# Side-chain edits in a minibinder against a cytidine deaminase

The target is a cytidine deaminase from the fungal family Physalacriaceae: MSLSSAERDNLIRAAFEAKDKAYSRYSHFPVGAALLAQDGAIVQGCSVDNVSYVDTICAERVAIVKAVSDGITNFRALAITSNLFSAISPCGLCRQVLHEFCDPHMPILLIPSDYPSSDVKETTLGGLFPS

The starting design is a helical minibinder of 94 residues: GFYEYWVEKAMKEGEDPAYIIFYLMEAYKNGKISVDELRRLIKIVADRELEYISPYELALILGFFKDNLSPKEYKEFLKIFEDYPDVEEILAQQ

This is the structural model for those sequences.
Amino acid sequence: MSLSSAERDNLIRAAFEAKDKAYSRYSHFPVGAALLAQDGAIVQGCSVDNVSYVDTICAERVAIVKAVSDGITNFRALAITSNLFSAISPCGLCRQVLHEFCDPHMPILLIPSDYPSSDVKETTLGGLFPS
Amino acid sequence: GFYEYWVEKAMKEGEDPAYIIFYLMEAYKNGKISVDELRRLIKIVADRELEYISPYELALILGFFKDNLSPKEYKEFLKIFEDYPDVEEILAQQ
């Protein structure tokens, strides 16, 4: 469950790189995500807006479906960032998709846009559900 | 009306509030409900379920308002989300 400092830094960097590729025509709100696979591979996803708003795909869901399509179904961590100075959490649909494949104790790094000036908010997948 | 019934049923059944709003936006675009009905129905959802709408989902909703409503209507619709955390920063990106 623990991440080395290098793994953590690489995952955060990958999330920011993914955000730069987002298609944000309708939201103007790019989101980037990165999944750390059990074997150390990093799978990036970016948000993809659609003119039919119900067809939008959030960054973490893109990362999950991309990973699964490549045969990767076991994950050690997820990082998410946006252009907000506050950390953002996944939406409800993304939480359900993540629950299908990810341990509830898996760490999730919620990264403010001005990182490293602001600290990463660290939580778990299980900790994201309202109680 | 039918859309009011559907909204209440969808919320009771645990449907994602942002997706309820997305469907209402589609109904408006397709001429099935008026702009006044759209505002009222979105407000019902937001007043009860605001905390379950993610910043990304809100950014999509606000983008729809900007792209599809008159300037006067846009200002009225923004009030629905005035208490959302960081709404001003999200609006600044629009």
């Amino acid at each position: 469950m623990s991440l080395s400092s290098a793994e953590r830094d690489n995952l955060i960097r990958a999330a920011f790189e993914a955000k730069d590729k987002a298609y944000s025509r309708y939201s103007h709100f790019p989101v980037g995500a990165a999944l750390l696979a059990q074997d150390g591979a990093i799978v990036q996803g970016c948000s993809v807006d659609n003119v039919s708003y119900v067809d939008t795909i959030c960054a973490e869901r893109v990362a999950i479906v991309k990973a699964v399509s490549d045969g990767i179904t076991n994950f050690r961590a997820l990082a998410i960032t946006s252009n907000l100075f506050s950390a953002i959490s996944p939406c409800g649909l993304c939480r359900q998709v993540l629950h299908e494949f990810c341990d509830p104790h898996m760490p999730i790094l919620l990264i403010p846009s001005d990182y490293p000036s602001s600290d990463v908010k660290e939580t778990t997948l299980g900790g994201l559900f309202p109680s | 009306g039918f859309y009011e019934y559907w909204v209440e049923k969808a919320m009771k059944e645990g449907e994602d509030p942002a997706y309820i709003i997305f469907y209402l936006m589609e109904a408006y675009k397709n001429g099935k409900i008026s702009v006044d009905e759209l505002r009222r129905l979105i407000k019902i959802v937001a007043d009860r379920e605001l905390e379950y709408i993610s910043p990304y989902e809100l950014a999509l909703i606000l983008g729809f308002f900007k792209d599809n409503l008159s300037p006067k209507e846009y200002k009225e619709f923004l009030k629905i989300f005035e208490d959302y955390p960081d709404v001003e920063e999200i609006l600044a990106q629009q």

Binder helix 4 lies across a site made mostly of target loops. Its Tyr56 nestles among target Ser27, Phe29, Val31, Ser47 and Cys58 and hydrogen-bonds to Asp49. On either side, helix 2 covers target Tyr53 and Val54, and helix 6 meets target Asn83, Leu84 and Phe85.

Every structure here, and every gain, loss or tie in binding, is a computational estimate rather than a measurement. Each candidate is built from and compared with the reference, the best design so far, which stays in place unless a replacement is stated. Edited residues belong to the binder, and the residues they touch belong to the target.

1. Ala59→Val + Glu89→Gly. Ala59 rests on Ser27 and Phe29, while Glu89 lies against Leu84 and Phe85 and hydrogen-bonds to the latter's backbone. This candidate is predicted to show far weaker binding than the reference. No reliable placement emerges. Valine may crowd a tight spot, while glycine removes a contacting side chain and may loosen helix 6.

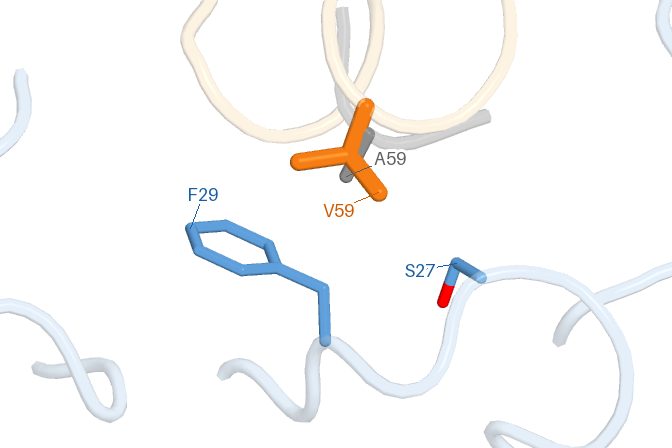
Ala59→Val beside target Ser27 and Phe29, with the old side chain gray, the new one orange and target residues blue. Dashes in these pictures mark polar contacts in a single prediction; only those that persist from model to model count as bonds in the text.

2. Met25→Tyr + Gln93→Ile. Met25 leans on Tyr53, and Gln93 hydrogen-bonds to the Asn83 backbone. The pair is predicted to weaken binding. Ile93 meets Asn83 and Leu84, but Tyr25 finds no lasting partner, and binder Phe22 and Tyr23 leave target Val54. Gains elsewhere apparently cannot offset the looser hold of helix 2.

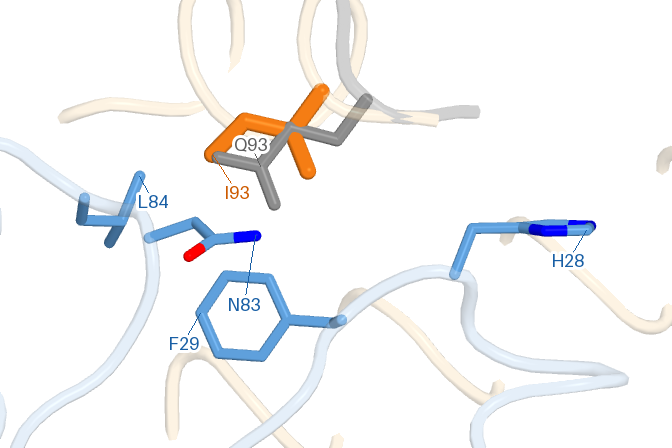
Gln93→Ile near target Asn83 and Leu84.

3. Leu60→His + Gly63→Tyr. Leu60 sits against Ser27, Tyr53 and Thr56, whereas Gly63 only grazes Tyr26 and Tyr53. The candidate is expected to bind less avidly than the reference. His60 adds a hydrogen bond to Asp49 and Tyr63 reaches Tyr26 and His28, but binder Tyr56 loses target Ser27. Burying polar histidine may cost more than its bond repays.

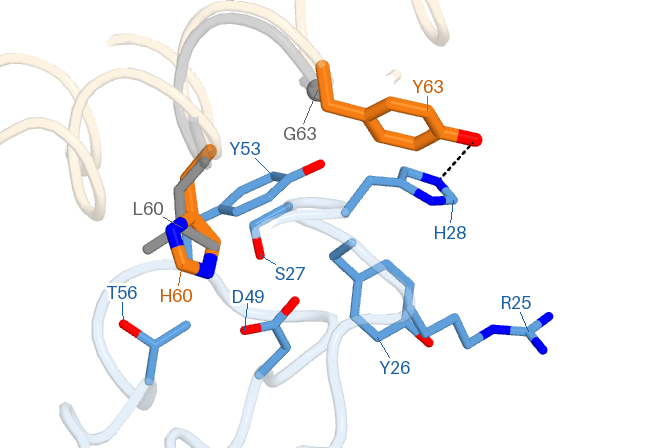
Leu60→His + Gly63→Tyr among target Tyr26, His28, Asp49 and Tyr53.

4. Tyr19→Trp + Phe22→Tyr + Pro55→Val. Tyr19 spans Val54 and Leu93, Phe22 covers Tyr53 and Val54, and Pro55 touches Phe29, Leu84 and Ile88. The modeled complex is destabilized. Tyr22 keeps its partners, but Trp19 loses Leu93, Val55 loses Leu84, and binder Ala59 leaves target Ser27. The bulkier side chains seem to fit less closely.

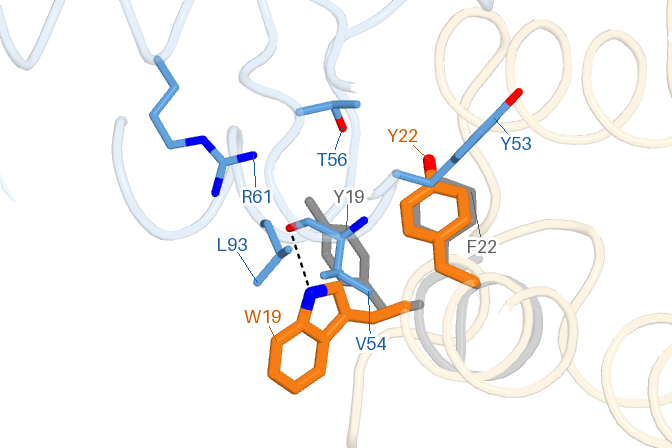
Tyr19→Trp + Phe22→Tyr near target Tyr53, Val54 and Leu93.

5. Phe22→Arg + Ile90→Gln + Gln94→Ser. Phe22 covers Tyr53 and Val54, Ile90 touches Leu84, and Gln94 hydrogen-bonds to the Ser27 backbone. Much weaker binding is predicted, and the binder's position becomes uncertain. Putting polar groups on nonpolar patches at both flanks is a plausible cause.

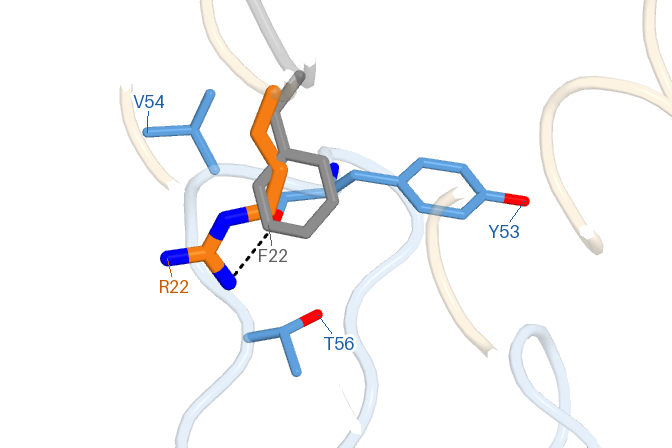
Phe22→Arg beside target Tyr53 and Val54.

6. Leu60→Met + Ile90→Trp. Leu60 contacts Ser27, Tyr53 and Thr56, and Ile90 contacts Leu84. The computation predicts that these edits weaken binding. Met60 extends to Tyr26 and Asp49. Trp90 trades Leu84 for Phe29 and a hydrogen bond to the Ser27 backbone, while binder Gln94 loses its own bond there. The contacts alone do not explain the decline.

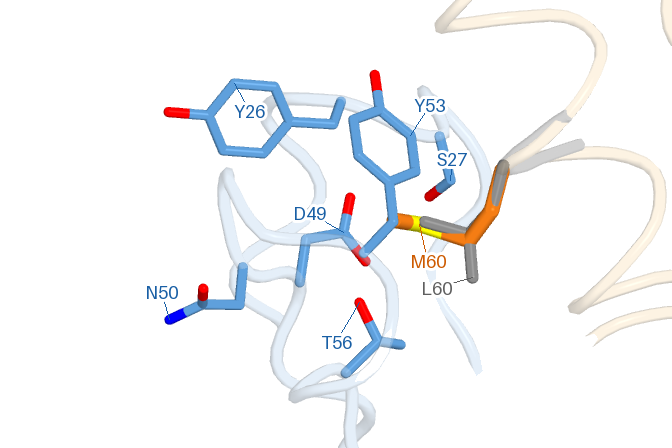
Leu60→Met among target Tyr26, Ser27, Asp49, Tyr53 and Thr56.

7. Glu26→Pro + Tyr56→Gln + Phe64→Tyr + Asp67→Glu. Glu26 and Asp67 skim the surface around Tyr53, Phe64 packs on it and forms a backbone hydrogen bond, and Tyr56 fills its pocket beside Phe29. The candidate is expected to bind far less avidly. The model finds no convincing arrangement. Glutamine probably fills the pocket poorly, and proline may disrupt helix 2.

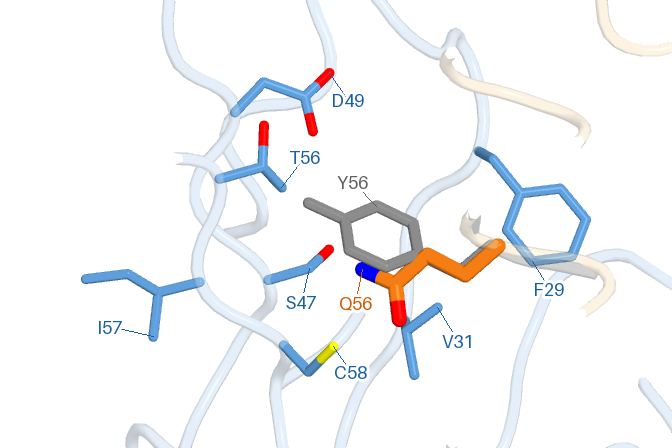
Tyr56→Gln among target Phe29, Val31, Asp49 and Cys58.

8. Tyr23→Met + Tyr56→Phe. Tyr23 touches Val54, and Tyr56 occupies the pocket with its bond to Asp49. The stability of the modeled complex is essentially unaffected. Met23 has no steady partner. Phe56 gives up Asp49 and Ser27 but keeps Phe29, Val31, Ser47 and Cys58 and adds Thr56. This suggests that the ring matters more than its hydroxyl.

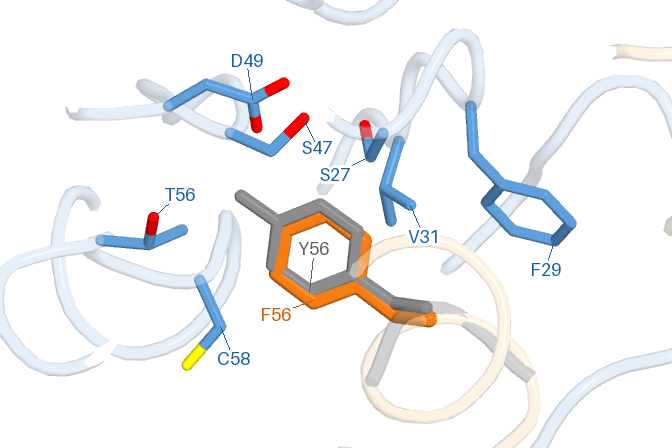
Tyr56→Phe among target Phe29, Val31, Ser47, Asp49 and Cys58.

9. Glu26→Arg + Tyr56→Leu + Leu60→Val. Glu26 brushes Val51, Ser52 and Tyr53, Tyr56 fills the pocket, and Leu60 bridges Ser27, Tyr53 and Thr56. This candidate is predicted to show weaker binding than the reference. Arg26 forms a salt bridge with Asp55, but Leu56 retains only Phe29 and Cys58, Val60 loses Ser27, and helix 2 sheds contacts. The smaller side chains probably leave the center underfilled.

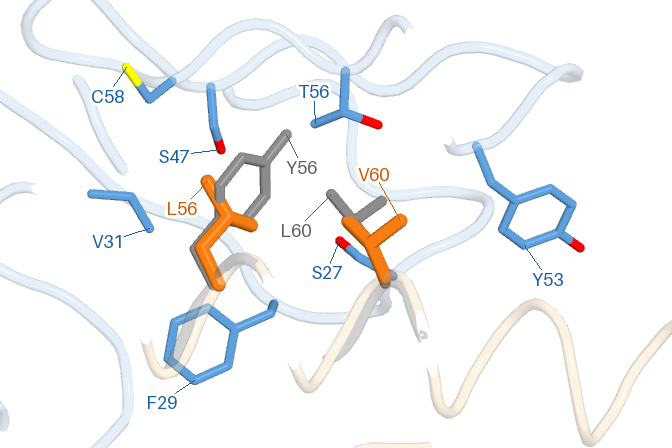
Tyr56→Leu + Leu60→Val near target Ser27, Phe29, Tyr53 and Cys58.

10. Pro55→Ile + Tyr56→Pro. Pro55 touches Phe29, Leu84 and Ile88, next to Tyr56 in its pocket. The pair is predicted to weaken binding sharply. Ile55 keeps the same partners, but Pro56 reaches only Phe29. Vacating the pocket is the likeliest explanation.

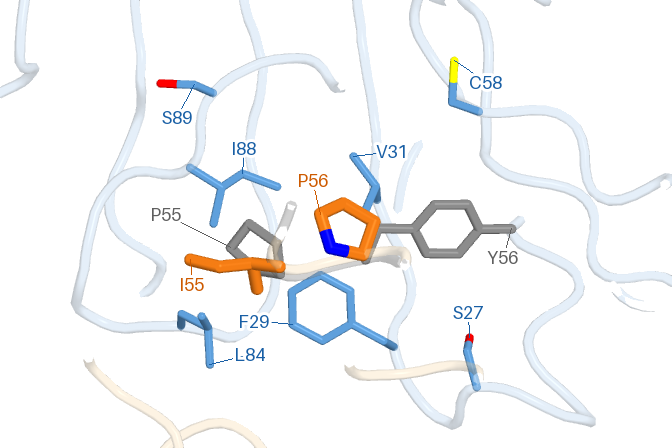
Pro55→Ile + Tyr56→Pro near target Phe29, Val31, Cys58 and Ile88.

11. Asp16→Glu + Tyr23→Asp + Glu89→Gln. Asp16 hardly reaches Gly92 and Leu93, Tyr23 touches Val54, and Glu89 holds Leu84 and Phe85. The candidate is expected to bind more avidly and becomes the reference. Glu16 now rests on Gly92 and Leu93, Gln89 preserves the packing and backbone bond, and Asp23 only grazes Val54. Longer reach at 16 or shedding charge beside nonpolar residues at 89 could be responsible.

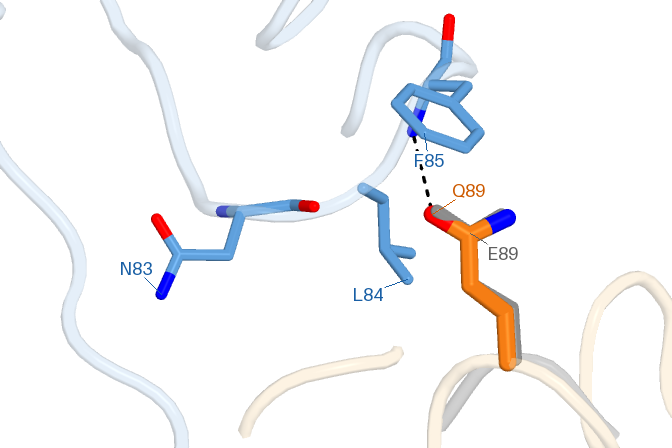
Glu89→Gln beside target Leu84 and Phe85.

12. Lys29→Arg + Pro55→Ala. Lys29 just brushes Val51, and Pro55 touches Phe29, Leu84 and Ile88. The modeled complex is stabilized, so both edits carry forward into a new reference. Arg29 hydrogen-bonds to the Val51 backbone, and Ala55 keeps Phe29 and Ile88. The added bond may help, as may a small residue that lets helix 4 settle.

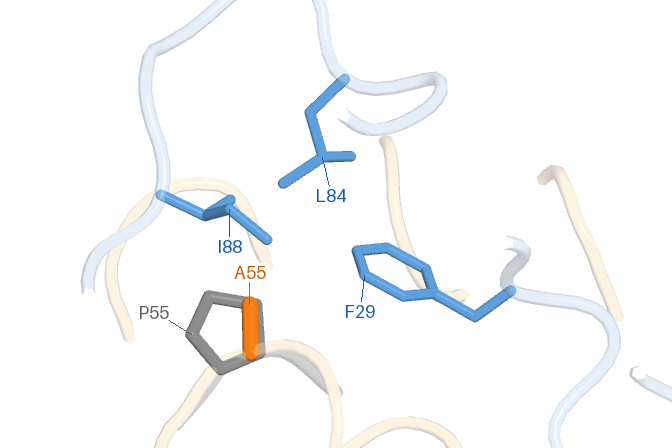
Pro55→Ala near target Phe29, Leu84 and Ile88.

13. Glu16→Arg + Phe22→Arg. Glu16 rests on Gly92 and Leu93, and Phe22 on Tyr53 and Val54. Far weaker binding is predicted. Both arginines keep those partners, and Arg16 adds hydrogen bonds to Gln96 and the Gly92 backbone, but binder Tyr19 leaves target Val54. As in candidate 5, a charge at 22 may suit this nonpolar patch poorly.

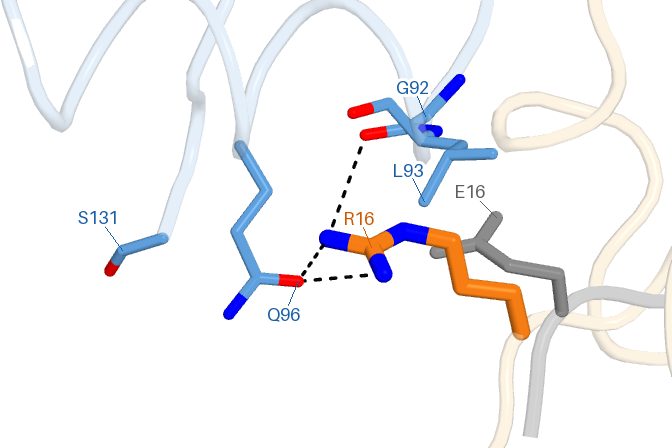
Glu16→Arg near target Gly92, Leu93 and Gln96.

14. Phe22→Tyr + Met25→Phe + Arg29→Glu + Leu60→Asn. Phe22 and Met25 flank Tyr53, Arg29 bonds to the Val51 backbone, and Leu60 now touches Tyr26, Ser27, Asp49, Tyr53 and Thr56. The edits are predicted to weaken binding. Tyr22 keeps its contacts, but Phe25 scarcely meets Tyr53, Glu29 disengages, and Asn60 retains only Ser27 and Tyr53. Glutamate cannot donate arginine's hydrogen bond, and thinner packing probably adds to the cost.

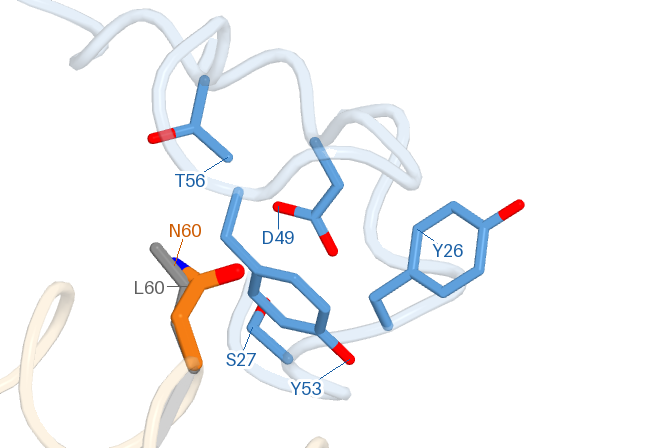
Leu60→Asn among target Tyr26, Ser27, Asp49, Tyr53 and Thr56.

15. Tyr56→Ile + Ile90→Lys. Tyr56 fills the pocket, and Ile90 now touches both Phe29 and Leu84. The candidate is expected to bind much less avidly, with no dependable docking. Isoleucine likely cannot stand in for a flat ring, and lysine brings charge to a greasy surface.

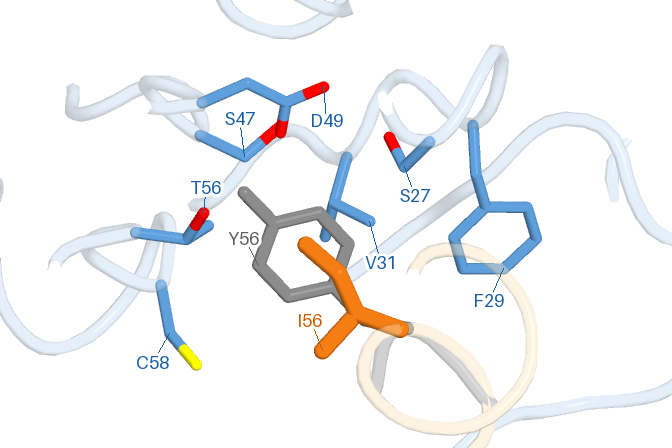
Tyr56→Ile among target Phe29, Val31, Ser47 and Cys58.

16. Glu16→Asp + Ala55→Ile + Leu60→Tyr. Glu16 touches Gly92 and Leu93, Ala55 touches Phe29 and Ile88, and Leu60 lies between the Ser27 and Tyr53 loops. The modeled complex is strongly destabilized. Asp16 loses contact, Ile55 keeps only Phe29, and Tyr60 hydrogen-bonds to the Asn50 and Val51 backbone. The binder shifts and helix 2 loses packing, suggesting that the added bulk pushes it out of register.

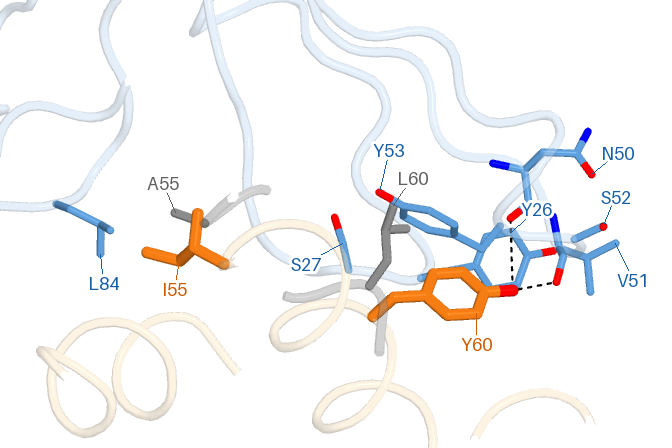
Ala55→Ile + Leu60→Tyr near target Asn50, Val51, Tyr53 and Leu84.

17. Glu26→Asp + Leu41→Ala + Glu49→Gly + Gln93→Leu. In this reference Gln93 lies on Phe29, and the other three have no steady target partner. The candidate is predicted to show stronger binding and becomes the reference. Of the new residues, only binder Leu93 engages the target, at Phe29 and Asn83. Leucine plausibly suits that aromatic neighbor, though the other edits could act indirectly.

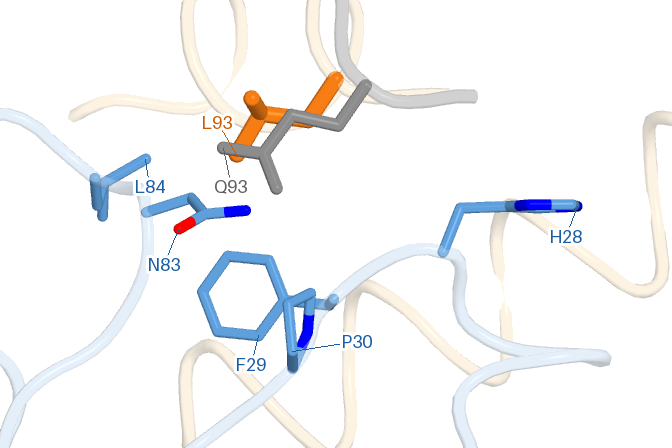
Gln93→Leu beside target Phe29 and Asn83.

18. Ala10→Ser + Asp86→Glu. Ala10 makes no lasting target contact, and Asp86 hydrogen-bonds to Ser86. The pair is predicted to weaken binding. Ser10 stays out of contact, while Glu86 lies on Leu84 and loses the bond, perhaps because the longer side chain overshoots.

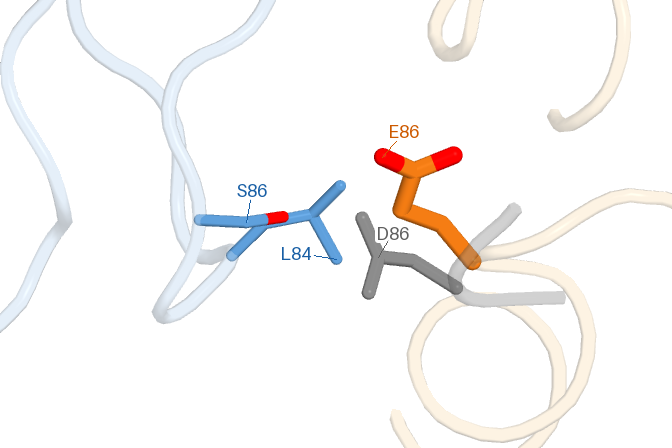
Asp86→Glu near target Leu84 and Ser86.

The best design overall is candidate 17, which inherits the edits of candidates 11 and 12. It has a confidently modeled interface and is predicted to bind far better than the starting design.

Its sequence is: GFYEYWVEKAMKEGEEPAYIIFDLMDAYRNGKISVDELRRAIKIVADRGLEYISAYELALILGFFKDNLSPKEYKEFLKIFEDYPDVEQILALQ

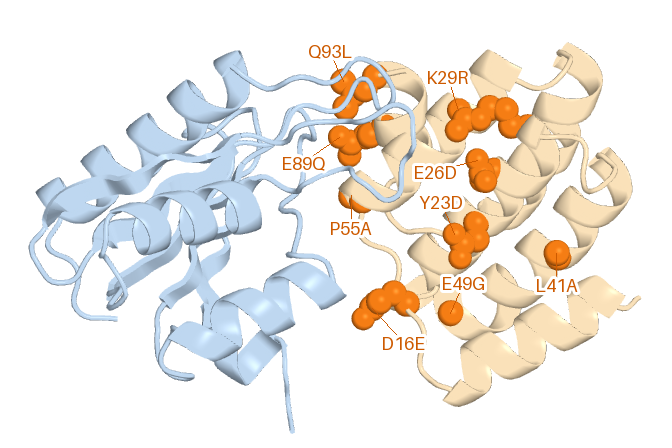
The final complex, with the target pale blue, the binder pale orange and side chains that differ from the start shown as orange spheres.

Because every candidate combines edits, the preferences at individual positions are inferences. At the center, the predictions favor an aromatic ring at binder position 56, tyrosine or phenylalanine, in the pocket by target Phe29, Val31 and Cys58. Around it they favor small alanines at 55 and 59 and leucine at 60.

On helix 2, they favor Tyr19, Phe22 and Met25 over target Tyr53 and Val54, with Arg29 donating a hydrogen bond to the target backbone. Nearby, Glu16 has the length to reach target Gly92 and Leu93. On the opposite flank, they favor binder Asp86 bonded to target Ser86, Gln89 against target Phe85, and nonpolar Ile90 and Leu93 by target Leu84 and Phe29.

The predictions argue against losing the ring at 56, adding bulk at 55, 59 or 60, and placing charged or polar groups at 22 or 90. They also give little reason to pursue a new hydrogen bond or salt bridge at the expense of the central packing.